Substitutions in a minibinder against a DUF1071 domain-containing protein

Target, a DUF1071 domain-containing protein or one domain of it: MADDTKPKTVRSADKRAWAAISEDLHEPVPKRLIEKKKKGGATIDFVPWYRVQRILHFHTNGYWHYEVMSREVIGDRLCLTVQITIEAAEGSFTRSATGSETLDTDSYGDFQSNAESMAFRRAAARFGVGLHLYEG

Starting minibinder, 90 residues: SIFDNEEDVEEIDSNAPPASSLARSGSADGELLFLSILASLFRRILRRVSASSVTDDDINEYVEKLFSRLNVVDDRLFYLAFRRFRRIRR

The target site combines acidic residues (E23, D24, E27), basic residues (K31, R32, R51, R54), nonpolar residues (P28, P30, L33, I55, F58) and H59. E27, P28 and P30 lie in loops, and the rest in helices. All structures and binding outcomes here are computational estimates, and none has been measured. Each round alters the parent sequence, meaning the best binder design so far.

Round 1. N60->M + D75->Y is computed to be unfavorable. The positions lie in binder helices 3 and 4, and both trade a small polar side chain for a larger, more hydrophobic one. Neither the starting design nor the variant docks reliably, so no contacts explain the result.

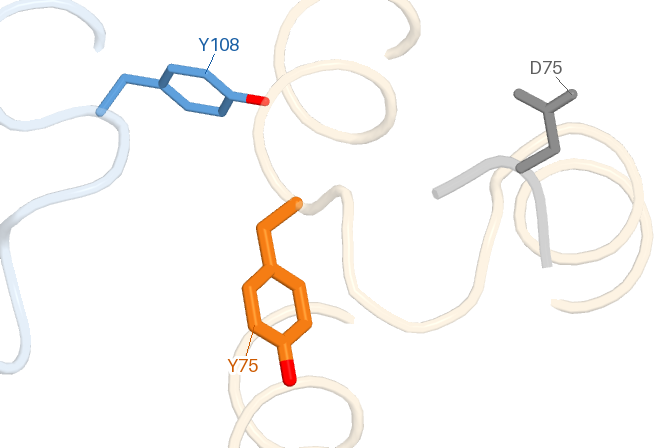
D75->Y near target Y108, with the parent overlaid on the variant's pose, the old side chain in gray, the new in orange and the target in blue. The close-ups each come from a single predicted structure, whose polar contacts are dashed; a bond that most other predictions lack is treated as absent in the text.

Round 2. R86->Y gives a poorer predicted binder. An aromatic ring replaces a positive charge on helix 4, and the binder's placement remains uncertain.

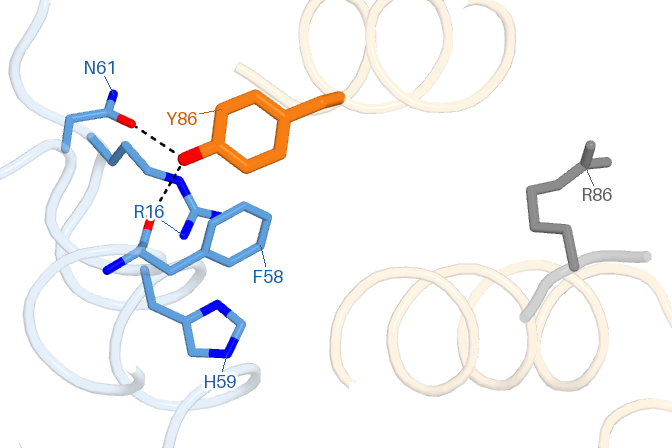
R86->Y with target R16, F58, H59 and N61, the parent overlaid on the variant's pose.

Round 3. For D75->W + F82->V, the predicted effect is negative. Helix 4 gains bulk at one position and loses it at another, with no dependable interface from which to interpret either change.

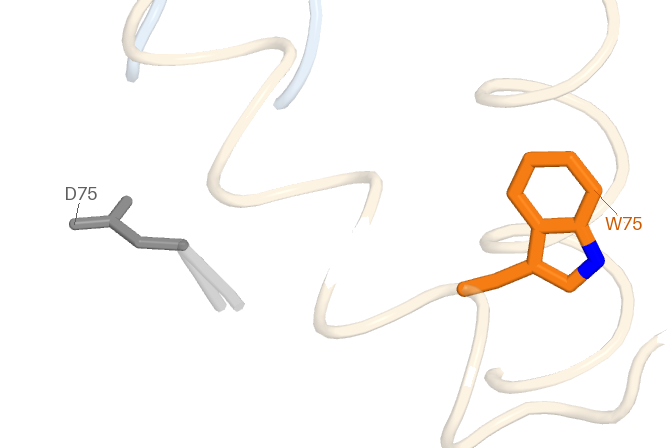
D75->W, the parent overlaid on the variant's pose, with no target residue close enough to draw.

Round 4. D75->H is expected to make a weaker binder. Histidine replaces the helix 4 acid, this time with no accompanying substitution, but the docking is too uncertain to show why that hurts.

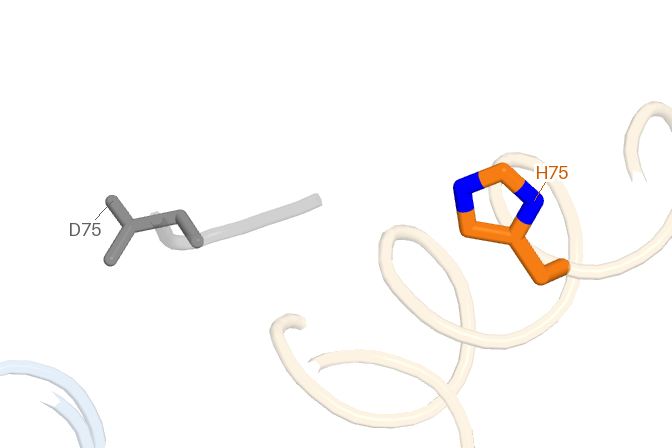
D75->H, the parent overlaid on the variant's pose, with no target residue nearby.

Round 5. R86->K is computed to be unfavorable. Lysine keeps the positive charge but lacks arginine's broad guanidinium group. Neither design has trustworthy contacts to compare.

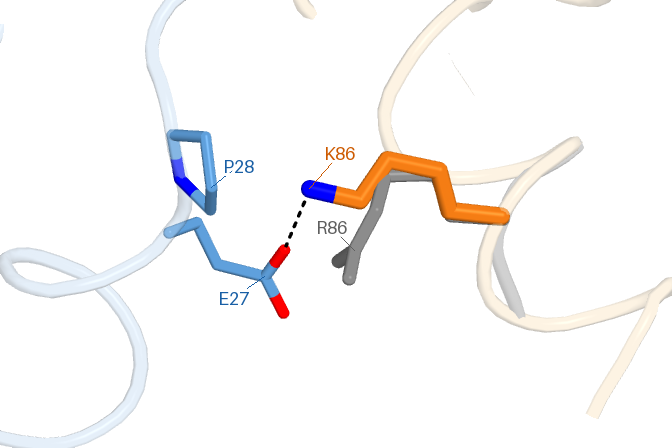
R86->K with target E27 and P28, the parent overlaid on the variant's pose.

Round 6. E64->R + F78->V yields a poorer predicted binder. The pair reverses a charge on helix 3 and removes a ring from helix 4. The binding mode stays unresolved, and the two effects cannot be separated.

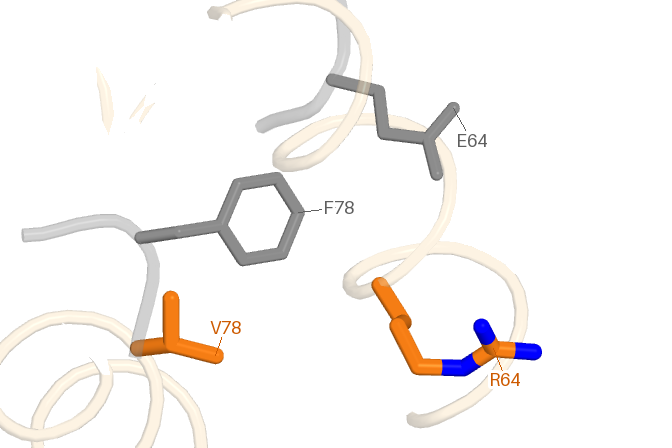
E64->R + F78->V, the parent overlaid on the variant's pose, with no target residue in range.

Round 7. Y79->N has a negative predicted effect. A short amide replaces a large aromatic side chain on helix 4, again without a well-defined complex. The starting design is still the parent sequence.

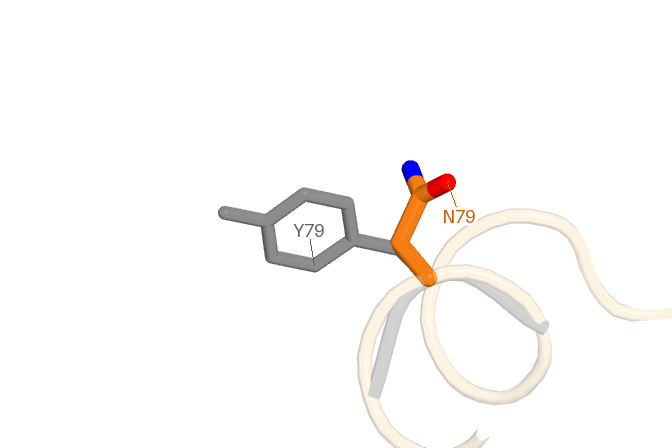
Y79->N, the parent overlaid on the variant's pose, with no target residue near enough to show.

Round 8. R83->H is computed to be strongly favorable. The previously unsettled binder now takes a definite position, with H83 on helix 4 resting against target D24, E27 and H59. Arginine might seem the natural partner for these acids, but the compact imidazole plausibly fits better while still offering polar groups. H83 is carried forward.

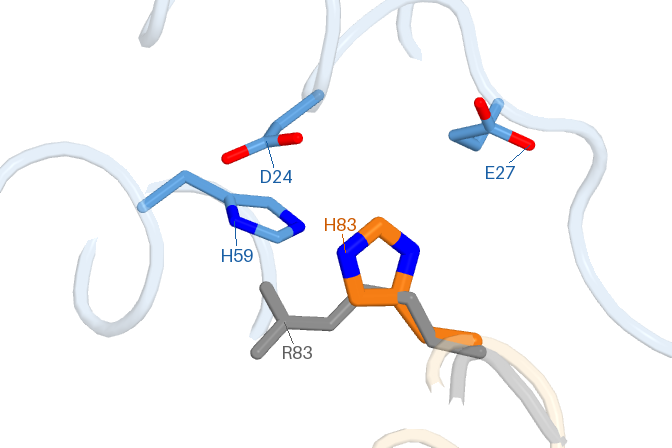
R83->H with target D24, E27 and H59.

Round 9. L32->I is predicted to be about neutral. Neither isomer at this helix 2 position keeps in contact with the target, which may be why the exchange matters little. The parent sequence retains L32.

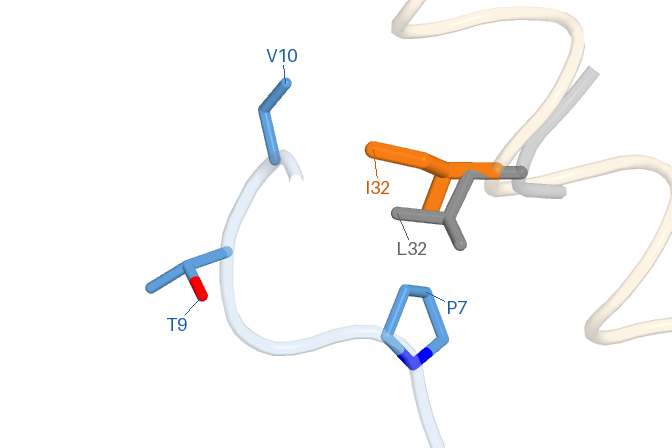
Binder L32->I with target P7, T9 and V10.

Round 10. F82->Y is expected to give a weaker binder. Either ring on helix 4 lies against target P30, and in the variant binder D75 also gains a salt bridge to target R32. The contacts do not explain the decline, though the added hydroxyl may be poorly accommodated beside the nonpolar proline.

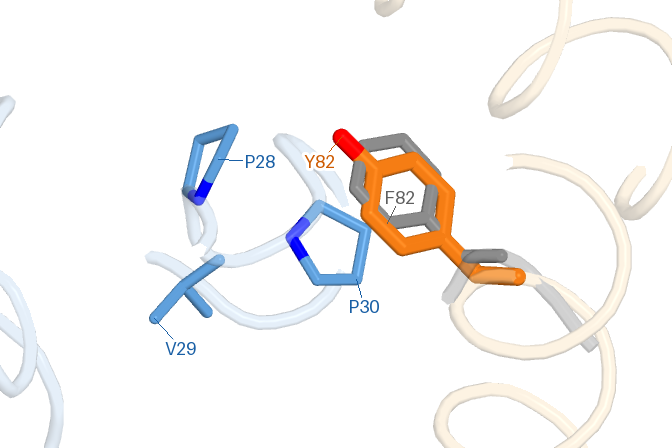
F82->Y with target P28, V29 and P30.

Round 11. D75->E has a large negative predicted effect. In the parent, D75 forms a salt bridge with target R51 and touches target L33, whereas the variant cannot be placed reliably. Since the charge is unchanged, the extra methylene probably puts the carboxylate out of position.

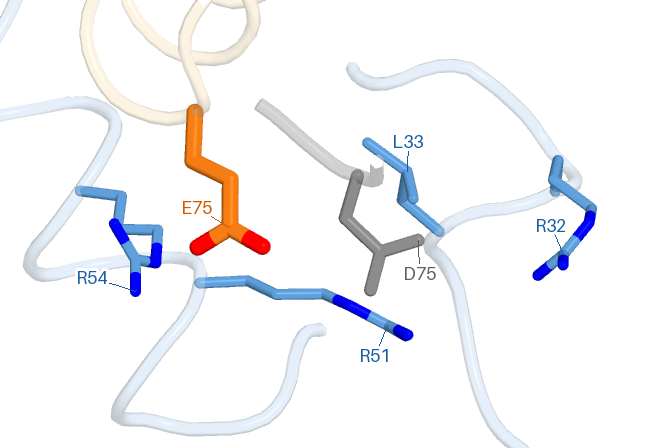
D75->E with target R32, L33, R51 and R54, the variant overlaid on the parent's pose.

Round 12. D57->Q produces a much poorer predicted binder. Both side chains on helix 3 only graze target K31, and binder D75 picks up a salt bridge to target R32, so the contacts leave the large drop unexplained. Losing a negative charge near a basic stretch of the target is one possible cause.

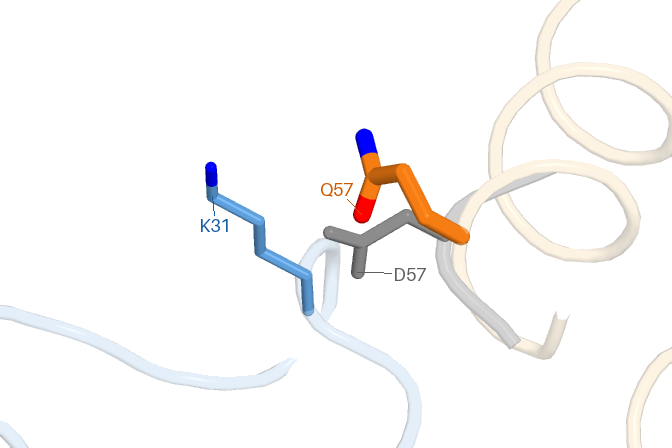
D57->Q with target K31.

Round 13. R86->I is computed to be strongly unfavorable. Binder R86 pairs with the charge of target E27 and lies against P28 in the same loop. With isoleucine, the docking becomes uncertain. A short, branched hydrocarbon offers neither the reach nor the charge for that salt bridge, which likely accounts for the loss.

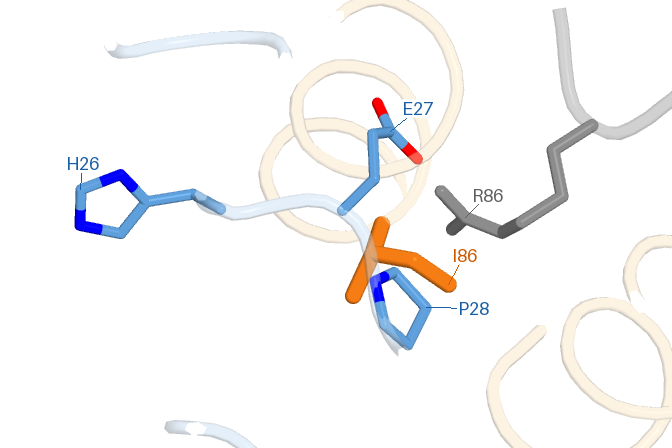
R86->I with target H26, E27 and P28, the variant overlaid on the parent's pose.

Round 14. F82->E is expected to make a far weaker binder. The parent's phenyl ring covers target P30, while the variant has no settled binding mode. Aromatic faces pair well with proline rings, and a carboxylate is presumably costly to bury there.

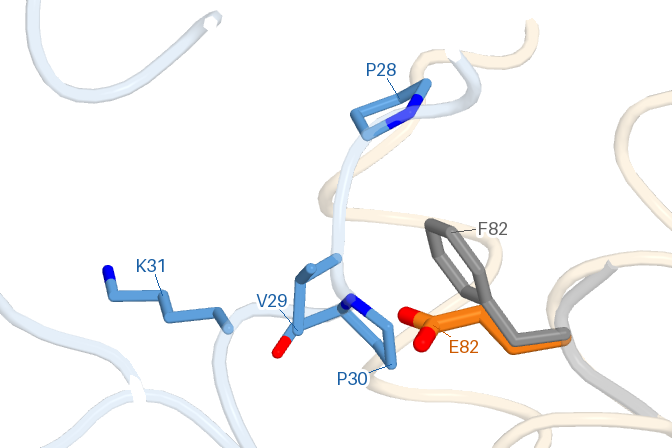
F82->E with target P28, V29, P30 and K31, the variant overlaid on the parent's pose.

Round 15. For N60->D + R86->I, the predicted effect is strongly negative. Binder N60 sits against target K31 and R32 and hydrogen-bonds to their backbone, while R86 engages target E27 and P28. The variant lacks a reliable interface. Aspartate gives up the amide's hydrogen-bond donor, but R86->I alone already causes a large decline, so the contribution of N60->D is unknown.

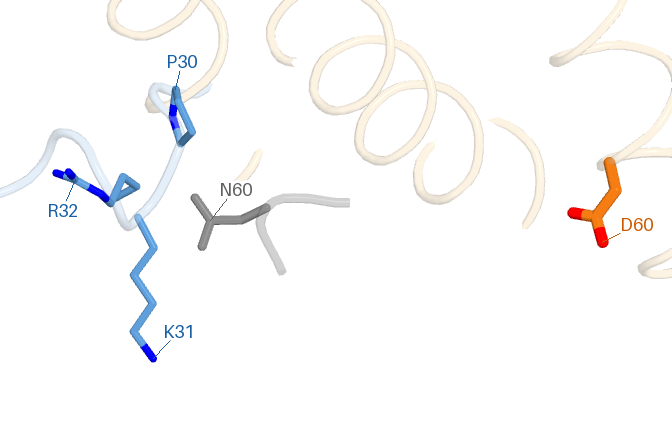
N60->D with target P30, K31 and R32, the variant overlaid on the parent's pose.

Round 16. Y79->W gives a much poorer predicted binder. Binder Y79 nestles among target P30, L33, I55, F58 and H59, and hydrogen-bonds to that histidine. The tryptophan variant does not dock convincingly. Its indole is probably too bulky for this space and cannot reproduce the hydroxyl's geometry.

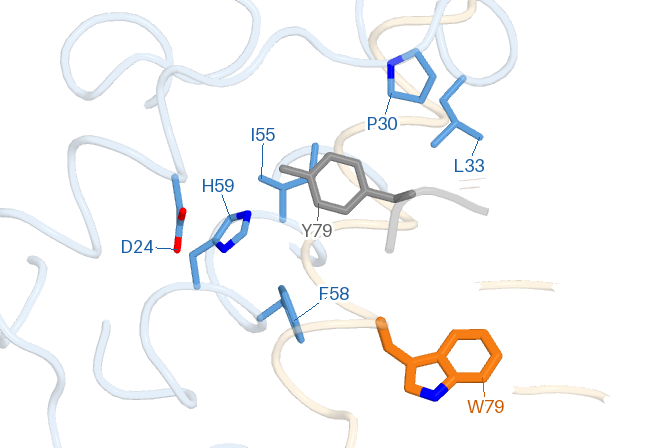
Y79->W with target D24, P30, L33, I55, F58 and H59, the variant overlaid on the parent's pose.

Round 17. L33->R + R76->F is computed to be strongly favorable. Binder position 33, on helix 2, has no persistent target contact before or after. On helix 4, R76 only brushes target R54, whereas F76 packs against target R54, I55 and F58. Elsewhere, the backbone of binder V73 gains a hydrogen bond to target R32, D75 gains a salt bridge to the same arginine, and H83 gains a hydrogen bond to target D24. Binder N60 loses its packing against target K31 and its hydrogen bonds to the K31 and R32 backbone. Replacing a like charge beside target R54 with a ring that covers nonpolar surface is a plausible explanation, although neither substitution is tested alone. Both enter the parent sequence.

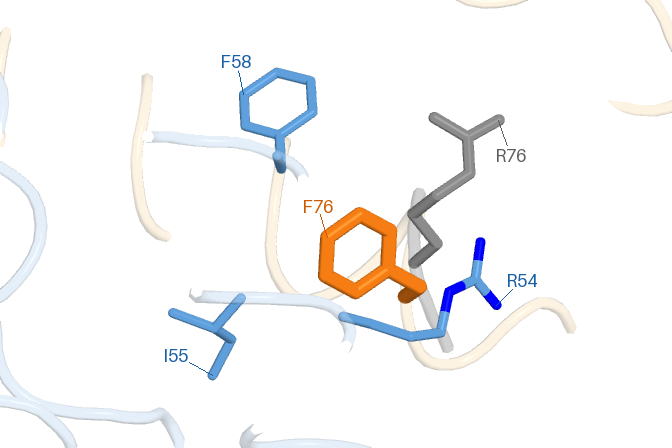
R76->F with target R54, I55 and F58.

Round 18. P18->E has a positive predicted effect. Neither residue, on helix 1, makes lasting contact with the target, so the interface offers no explanation. Glutamate generally suits a helix better than proline and may help the binder's own fold. E18 is carried forward.

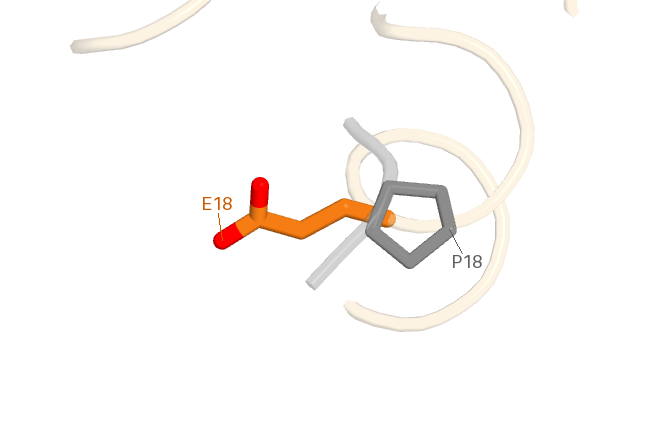
P18->E, with no target residue close enough to draw.

Round 19. F76->L is expected to yield a much weaker binder. F76 lies across target R54, I55 and F58, and with leucine the binder's placement becomes doubtful. Hydrophobicity alone appears insufficient, and the broad, flat ring may be needed to span this patch. F76 stays.

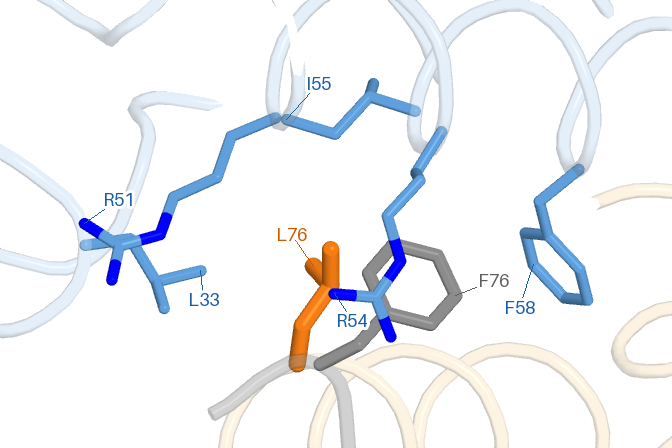
F76->L with target L33, R51, R54, I55 and F58, the variant overlaid on the parent's pose.

The best design overall comes from round 18 and carries P18->E + L33->R + R76->F + R83->H. It has a confidently modelled interface and is a far better predicted binder than the starting design.

Final sequence: SIFDNEEDVEEIDSNAPEASSLARSGSADGELRFLSILASLFRRILRRVSASSVTDDDINEYVEKLFSRLNVVDDFLFYLAFHRFRRIRR

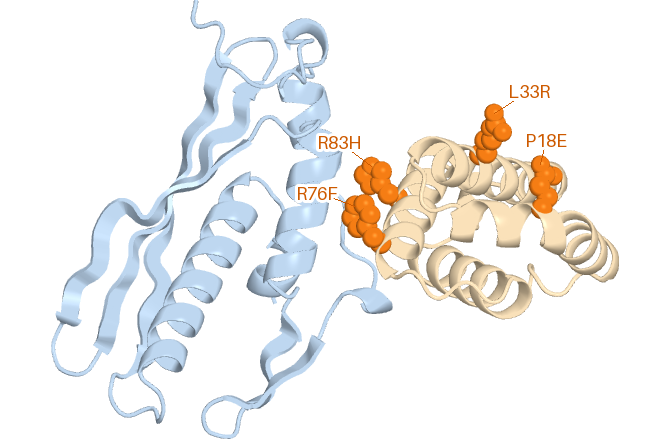
The whole final complex, with the target in pale blue, the binder in pale orange and the side chains that differ from the start as orange spheres.

Against this target, the predictions favor an interface carried by binder helix 4, with an aromatic center. F76 covers target R54, I55 and F58, while Y79 fits against target P30, L33 and I55 and hydrogen-bonds to H59. F82 rests on target P30. Position 83 favors a compact polar histidine, which hydrogen-bonds to target D24 and touches E27 and H59. Binder F78 against target P30 and R32, and L80 against target F58, extend this surface, though neither is varied alone.

Around that center, the predictions favor complementary charges. On the target's basic side, binder D75 forms salt bridges with R32 and R51, and binder D57 with K31. On its acidic side, binder R86 pairs with E27. The final model also shows salt bridges from binder E64 to target R32, R87 to target E23 and D24, and R90 to target E23 and E27, plus a hydrogen bond from the V73 backbone to target R32. The individual value of these last contacts is untested. Away from the interface, glutamate is favored over proline at binder position 18.

The predictions disfavor the tested removals of charge at binder positions 57, 75 and 86, and added polarity at 82. They also argue against assuming that a similar side chain will do: D75->E, F76->L, Y79->W and F82->Y all look conservative, yet each gives a poorer predicted binder, which suggests that length and shape matter here along with charge and hydrophobicity.